Target, 1-methylthio-D-xylulose 5-phosphate methylsulfurylase from Actinomycetota: MSTSKYHVTQDEPHRWRNVEELVYKDEDGDATFKDVTRRVLFGEEHQEGMEVRYFEVDAGGHTTLEKHEHTHLVIPIKGKGSCLVGDEVLPLAIHDLVYVPSWAWHQFRAAESEVLGFLCMVKVKRDRPTLPTSEELTQMQSNPEVAAFIRY

Starting design, a 63-residue minibinder: QSLSADERFEEALALFVRYFGKNAGPANPLLQKVRRKQKAGLSKDDKDELAEELLDYVDLFQV

This is the structural model for those sequences.
Amino acid sequence: MSTSKYHVTQDEPHRWRNVEELVYKDEDGDATFKDVTRRVLFGEEHQEGMEVRYFEVDAGGHTTLEKHEHTHLVIPIKGKGSCLVGDEVLPLAIHDLVYVPSWAWHQFRAAESEVLGFLCMVKVKRDRPTLPTSEELTQMQSNPEVAAFIRY
Amino acid sequence: QSLSADERFEEALALFVRYFGKNAGPANPLLQKVRRKQKAGLSKDDKDELAEELLDYVDLFQV
């Protein structure tokens, strides 16, 4: 077991010692996300201005379809999936680098039969998400690849 | 010129309900707290505090 205050080790792959998990499990809800967990790996106390999070999406799950002013840097590190950025649907490979620019629509989806895990780096002080209007959904759905991908 | 406390509260609640669904799923306890305070009457301070709490909760799930 690690006892250093400078070093956080994994107990199992993608499970870090003393890092709390936020679990969403809602069998009765109609939330915009499905089967997601989050772990904050580096937060406000470690790095002024930046936060590093690990998201894990169970097979068949997805994050919310959203856009916002703050940007993401994303690195898939586990499993299999795809993402939407802007109007592009992109297959993800482990250790790819994904940049989500300001105000780009984005959504991450796990493969149907396999989990997707990714690191996500954002600024600590950030705006809240914008969800698509009916008009925006209609525009997205005019692109067949995007229409087949999005979940809302 | 900033949004009024009413406007900030209404926008925060609308985003929260949209994000989590009308029953709020795992966020249902916060939704119930908001509903109880609405019935009791919201002060300006209540609106400011609840708006921030609603937005912070959305941030927990935001990617």

The site combines strand residues of the target, including R38, R53, F55, H72, F108 and F118, with loops that carry L22 to F33, T63 to H70 and R126 to P132. The binder meets it mainly through helix 1, the end of helix 3 and the C-terminal tail. All structures and binding effects come from computational models, not from measurement. Residues belong to the binder unless assigned to the target, and each variant is built on and compared with the current lead, initially the starting design.

The predicted consequence of R18F and Y19K in helix 1, with Q62L in the tail, is a loss of binding. No reliable pose emerges. In the lead, R18 hydrogen-bonds to the target P132 backbone, Y19 to target T64 and E66, and Q62 to the target D127 backbone. Phenylalanine and leucine cannot make such side-chain bonds, and lysine lacks the tyrosine ring, so any of the three could contribute.

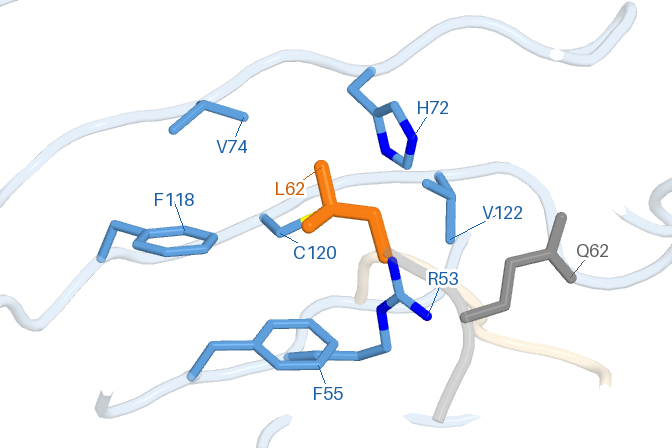
Q62L near target R53, F55 and H72, with the variant laid onto the lead's pose (old side chain gray, new orange, target residues blue). These views use one predicted model apiece and draw its polar contacts as dashes; the discussion ignores those that don't recur across predictions.

For binding to the target, L15V in helix 1 with L55R in helix 3 is predicted to be detrimental. The variant cannot be placed with confidence. L15 rests on target P129 and L131, and L55 on target R128. An arginine facing that arginine may be repelled, although its effect is not separated from that of the shorter valine.

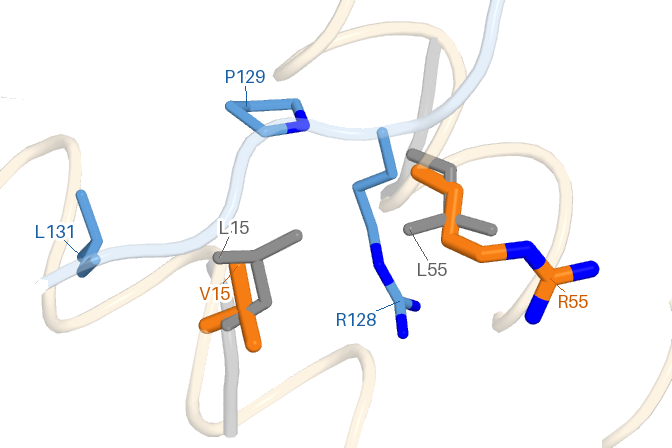
L55R and L15V with target R128, P129 and L131.

Y19H, L60T and F61I, when placed in the lead, shift predicted binding unfavorably. The binding mode becomes uncertain. At the end of helix 3, L60 lies against target L22 and R38, and F61 against target L22, Y24 and F33. Smaller, β-branched residues probably cover this patch less well, while histidine may not reach the partners of Y19.

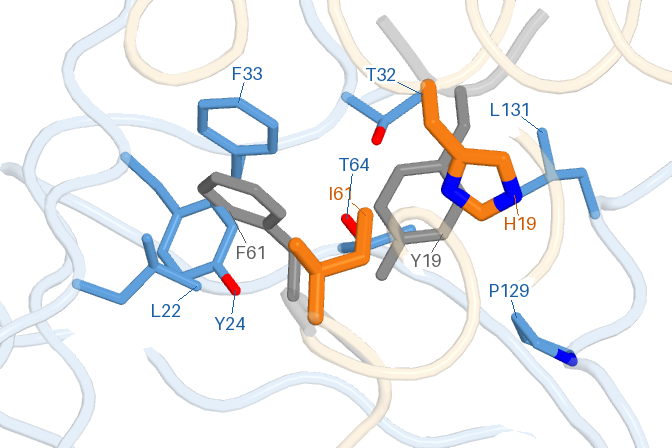
Y19H and F61I among target L22, Y24, T32, F33 and T64.

In the presence of F61W and Q62E, modelled binding appears enhanced. The larger indole retains target L22, Y24 and F33 and extends to target V23, V36, T37 and R38. E62 gives up the bond to the target D127 backbone but forms salt bridges with target R53 and R126 and a hydrogen bond with target H70, which may offset the like charge of nearby target E66. D59 switches its salt bridge from target R126 to R128. Both substitutions are carried forward.

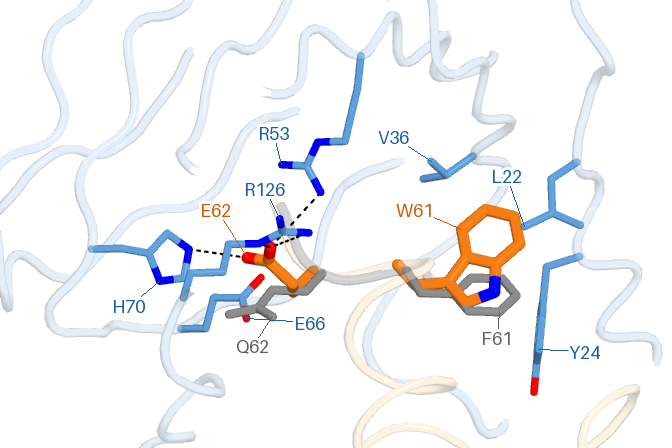
Q62E and F61W with target L22, Y24, V36, R53, E66, H70 and R126.

Predicted affinity declines sharply with N23S, in the loop after helix 1, and the reversion W61F. No dependable pose is found. N23 hydrogen-bonds to target D30 in the lead, and W61 spans the broad patch just described. Losing the indole is a plausible cause, but the starting design is posed with F61, so the contacts do not fully explain the result.

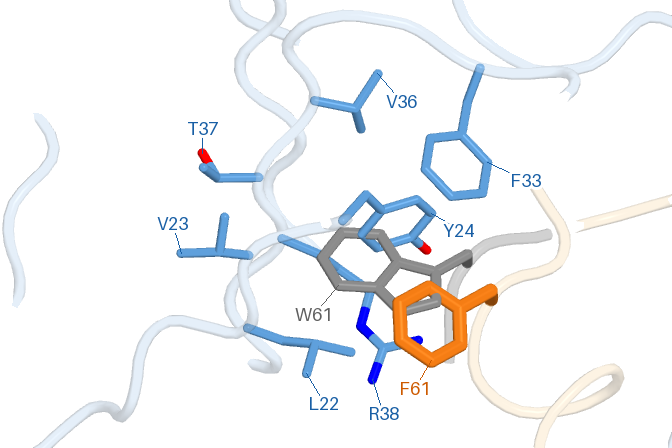
W61F beside target L22, V23, Y24, F33 and V36 to R38.

With L15G and V63S, the predicted binding is greatly weakened, and the complex is poorly defined. The terminal V63 normally sits among target F55, T63, F108 and F118, a largely nonpolar pocket that should suit serine poorly. Glycine also strips away the packing of L15 and tends to destabilize helices.

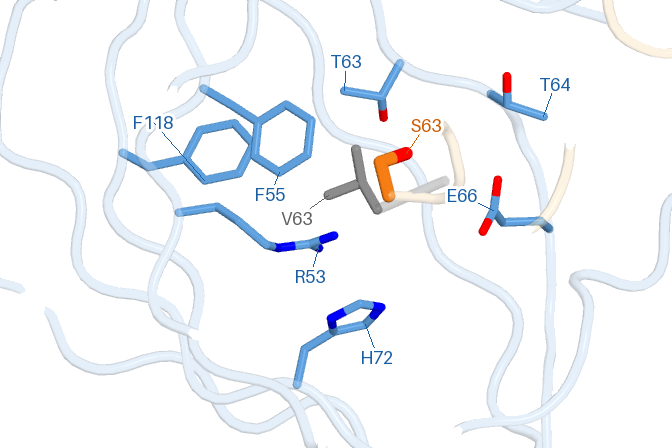
V63S near target R53, F55, T63, H72 and F118.

Combining K39I in helix 2 with W61F and E62Q gives a predicted loss in complex formation. Position 39 makes no lasting target contact with either side chain. F61 no longer reaches target V36, T37 or R38, and Q62 trades the salt bridges for its earlier bond to the target D127 backbone. The reduced coverage and charge pairing probably account for the decline.

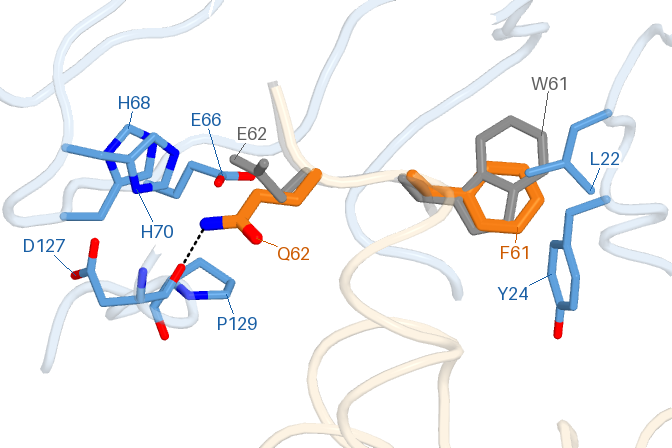
E62Q and W61F with target L22, Y24, H68, D127 and P129.

The helix 3 pair L55D and D59S is predicted to be beneficial. D55 adds a salt bridge to target R128, against which leucine only packed. S59 relinquishes that arginine and makes a backbone hydrogen bond to target R126. Target R128 also loses its bridge to D56 but gains one to E11, along with packing from L15. This rearrangement may hold the arginine better between helices 1 and 3. The variant becomes the current lead.

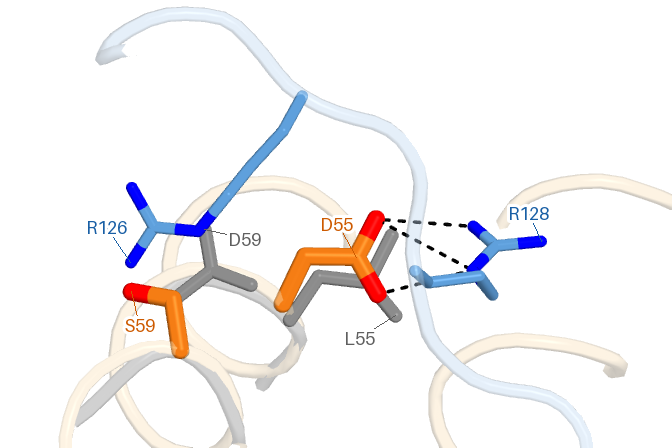
D59S and L55D with target R126 and R128.

Introducing R8Q and F20I in helix 1, together with D55E, shifts computed binding very unfavorably. The model settles on no clear arrangement. R8 only grazes target R128, whereas F20 packs against target Y24 and F33. Isoleucine may fit those rings poorly, and glutamate, though still acidic, may misplace the carboxylate that D55 offers target R128.

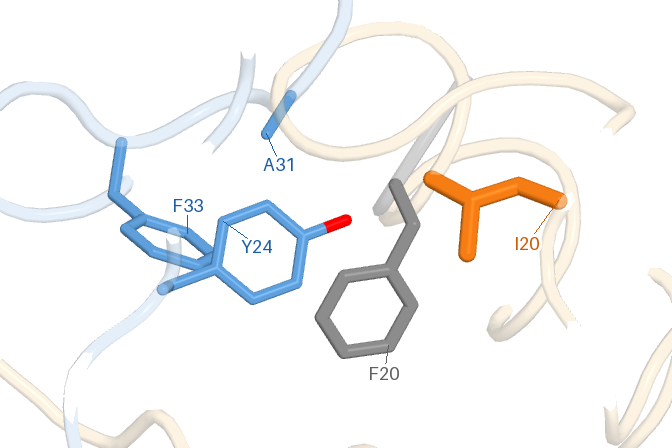
F20I near target Y24, A31 and F33, with the variant superposed on the lead's pose.

With R18M, W61L and V63Y present, modelled binding appears greatly diminished, and no trustworthy pose results. Methionine cannot reproduce the bond from R18 to target P132, leucine offers much less surface than W61, and tyrosine may be too large for the pocket around V63. Their individual costs are unresolved.

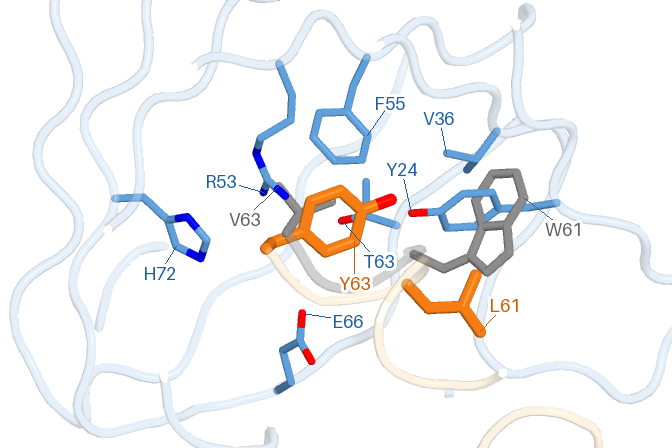
V63Y and W61L with target Y24, V36, R53, F55 and H72.

Predicted affinity falls below that of the lead with P26K, in the loop after helix 1, and E62Q. P26 packs on target Y24 and K25, whereas lysine merely brushes target D28, and the backbone bond from A24 to target Y24 disappears. Q62 lacks the salt bridge to target R126. Proline may help shape this loop, but the two effects cannot be separated.

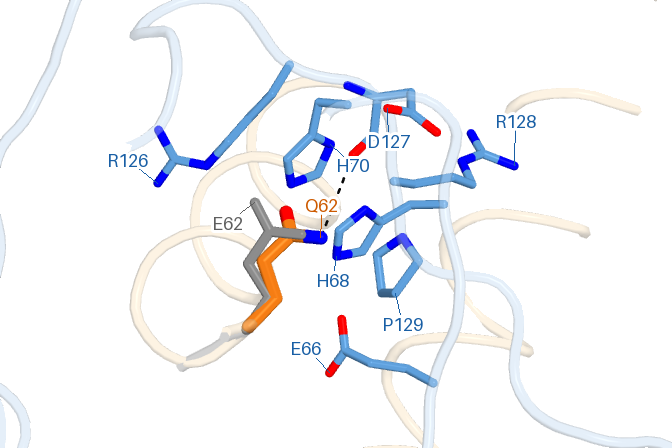
E62Q among target E66, H68, H70 and R126 to P129.

For Y19F with F20Y, the prediction is much weaker binding. F19 keeps the backbone bonds to target T32 but loses the hydrogen bonds to target T64 and E66 and the packing on target P129. Y20 touches the same target rings as F20, while A24, P26 and L60 each lose contact with part of the site. The missing hydroxyl at 19 is the most direct explanation, though the added one at 20 may also matter.

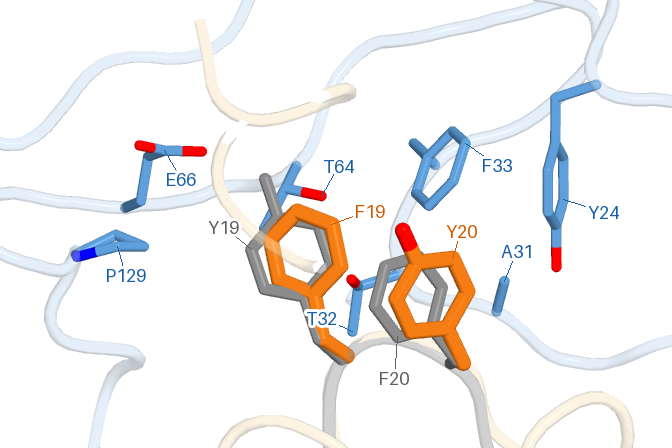
Y19F and F20Y with target Y24, T32, F33, T64, E66 and P129.

Together, R8D, L15V and N23S yield a predicted gain in complex formation. D8 replaces a like charge near target R128 with a salt bridge. V15 keeps target R128 but withdraws from target P129 and L131. S23 packs on target D28 and hydrogen-bonds to target D30, both of which N23 scarcely touches in the lead. The new polar contacts may outweigh the lost packing, and all three substitutions are retained. L15V and N23S also occur in earlier losses, so their partners or context probably mattered there.

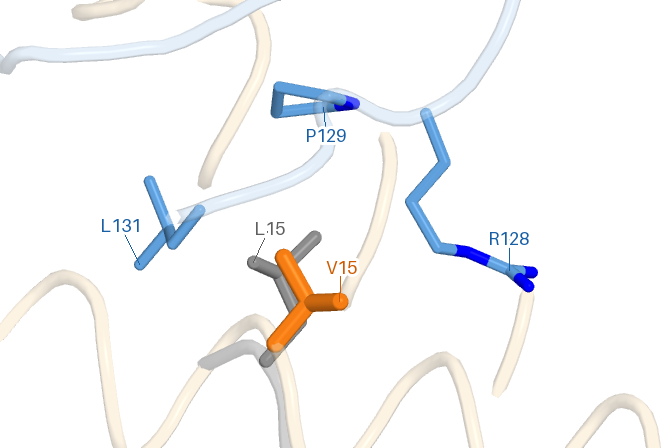
L15V beside target R128, P129 and L131.

V15D with E62Y is predicted to be strongly detrimental, and the binder's placement is unresolved. Aspartate puts a charge where V15 packs against target R128, an arginine already paired with D8, E11 and D55. Tyrosine removes the bridge from E62 to target R126 and may crowd the tail.

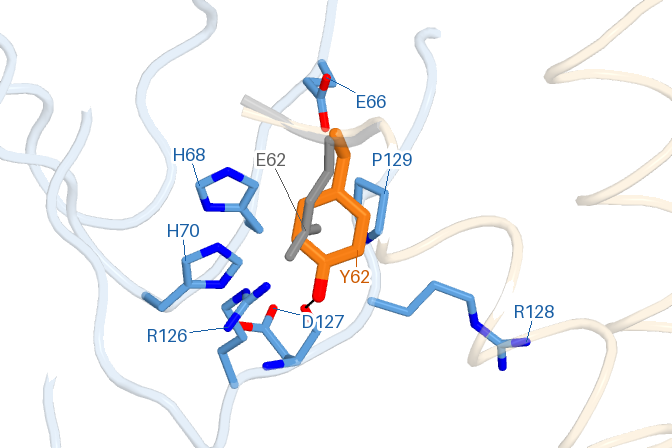
E62Y among target E66, H68, H70 and R126 to P129.

Placed in the lead, F20W and S59N move predicted binding steeply downward. W20 still meets target Y24 and F33, but A24 loses its bond to target Y24 and P26 its contact with target K25. N59 only skims target R53 and R126, to which the S59 backbone hydrogen-bonds. The larger residues may displace neighboring segments, a cost that new contacts from R18 and E62 apparently do not repay.

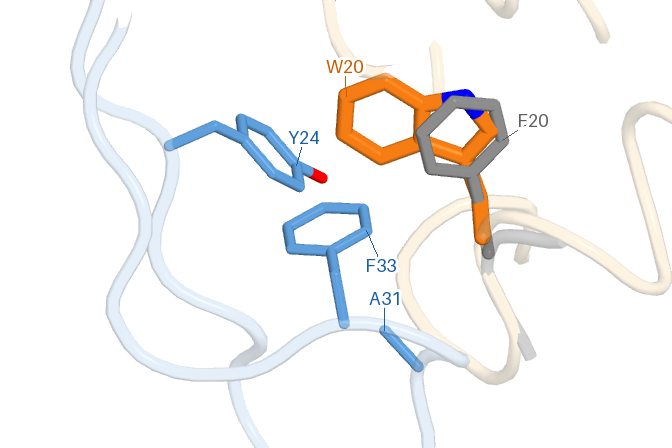
F20W near target Y24, A31 and F33.

In the presence of S23Y and E62K, computed binding appears much reduced. No convincing complex is obtained. Tyrosine probably cannot mimic the close approach of S23 to target D30, and lysine brings a positive charge toward target R53 and R126.

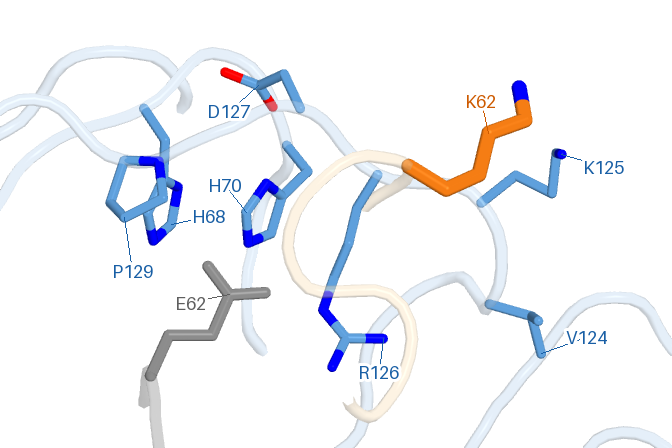
E62K near target H68, H70, R126 and D127, with the variant overlaid on the lead's pose.

Predicted affinity shows no clear departure from the lead with K22R, in the loop after helix 1, and E62S. Either residue at 22 makes only marginal contact with target D30. S62 keeps the backbone bond to target R53 and loses the bridge to target R126, but replaces the like-charge approach to target E66 with a hydrogen bond. V63 gains a backbone bond to target H68. These effects may cancel, and the lead is kept.

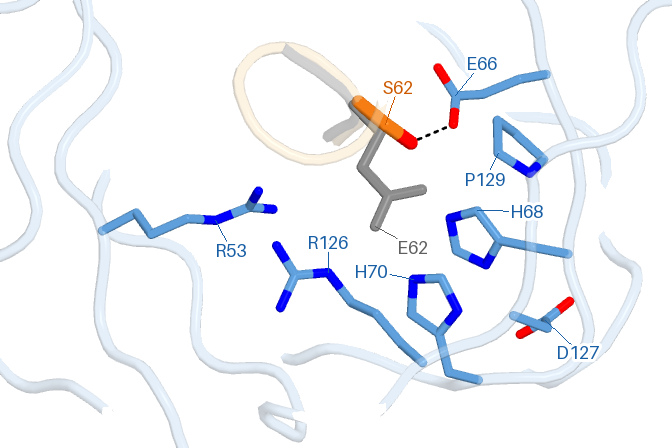
E62S with target R53, E66, H68, H70 and R126.

With A12K in helix 1, P26Q and D55F, the prediction is greatly weakened binding, with no well-supported pose. A12 lies just within reach of target R128, so lysine adds a like charge there while phenylalanine removes the D55 salt bridge. Glutamine may also loosen the loop where P26 meets target Y24 and K25.

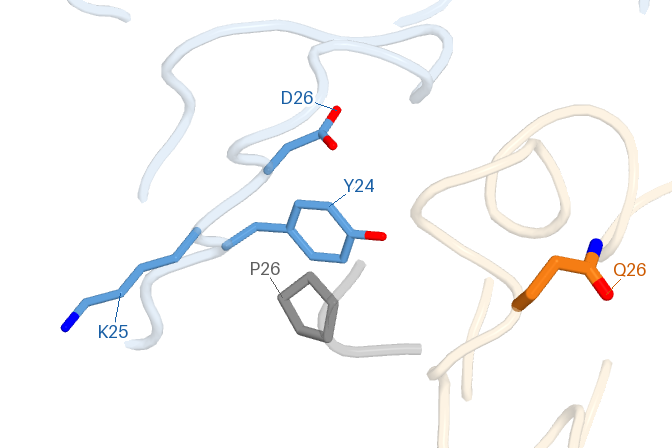
P26Q near target Y24, K25 and D26, with the variant laid onto the lead's pose.

The best design overall carries R8D, L15V, N23S, L55D, D59S, F61W and Q62E. Its interface is modelled with confidence, and its predicted binding is far better than that of the starting design.

Final design: QSLSADEDFEEALAVFVRYFGKSAGPANPLLQKVRRKQKAGLSKDDKDELAEELDDYVSLWEV

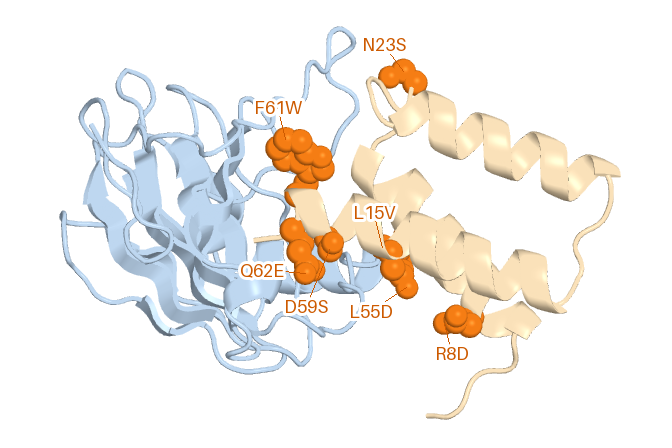
The final complex, with the target in pale blue, the binder in pale orange and side chains that differ from the start as orange spheres.

Because substitutions were tested in groups, the preferences at individual positions are inferences. The predictions favor aromatic cover of the surface around target L22, Y24 and F33, with tryptophan at 61 and phenylalanine at 20, flanked by L60 and P26. They favor tyrosine at 19, bonded to target T64 and E66, arginine at 18, and a compact nonpolar valine at 63 in the pocket of target F55, F108 and F118. Around target R128 they favor acidic residues at 8, 11 and 55, with valine or leucine at 15. Small serines suit 23 and 59, and position 62 accepts glutamate, which pairs with target R126, or serine, which bonds to target E66.

The predictions argue against adding positive charge near target R53, R126 or R128, removing the Y19 hydroxyl, shrinking W61, replacing P26, or placing larger side chains at 20, 23, 59 or 63.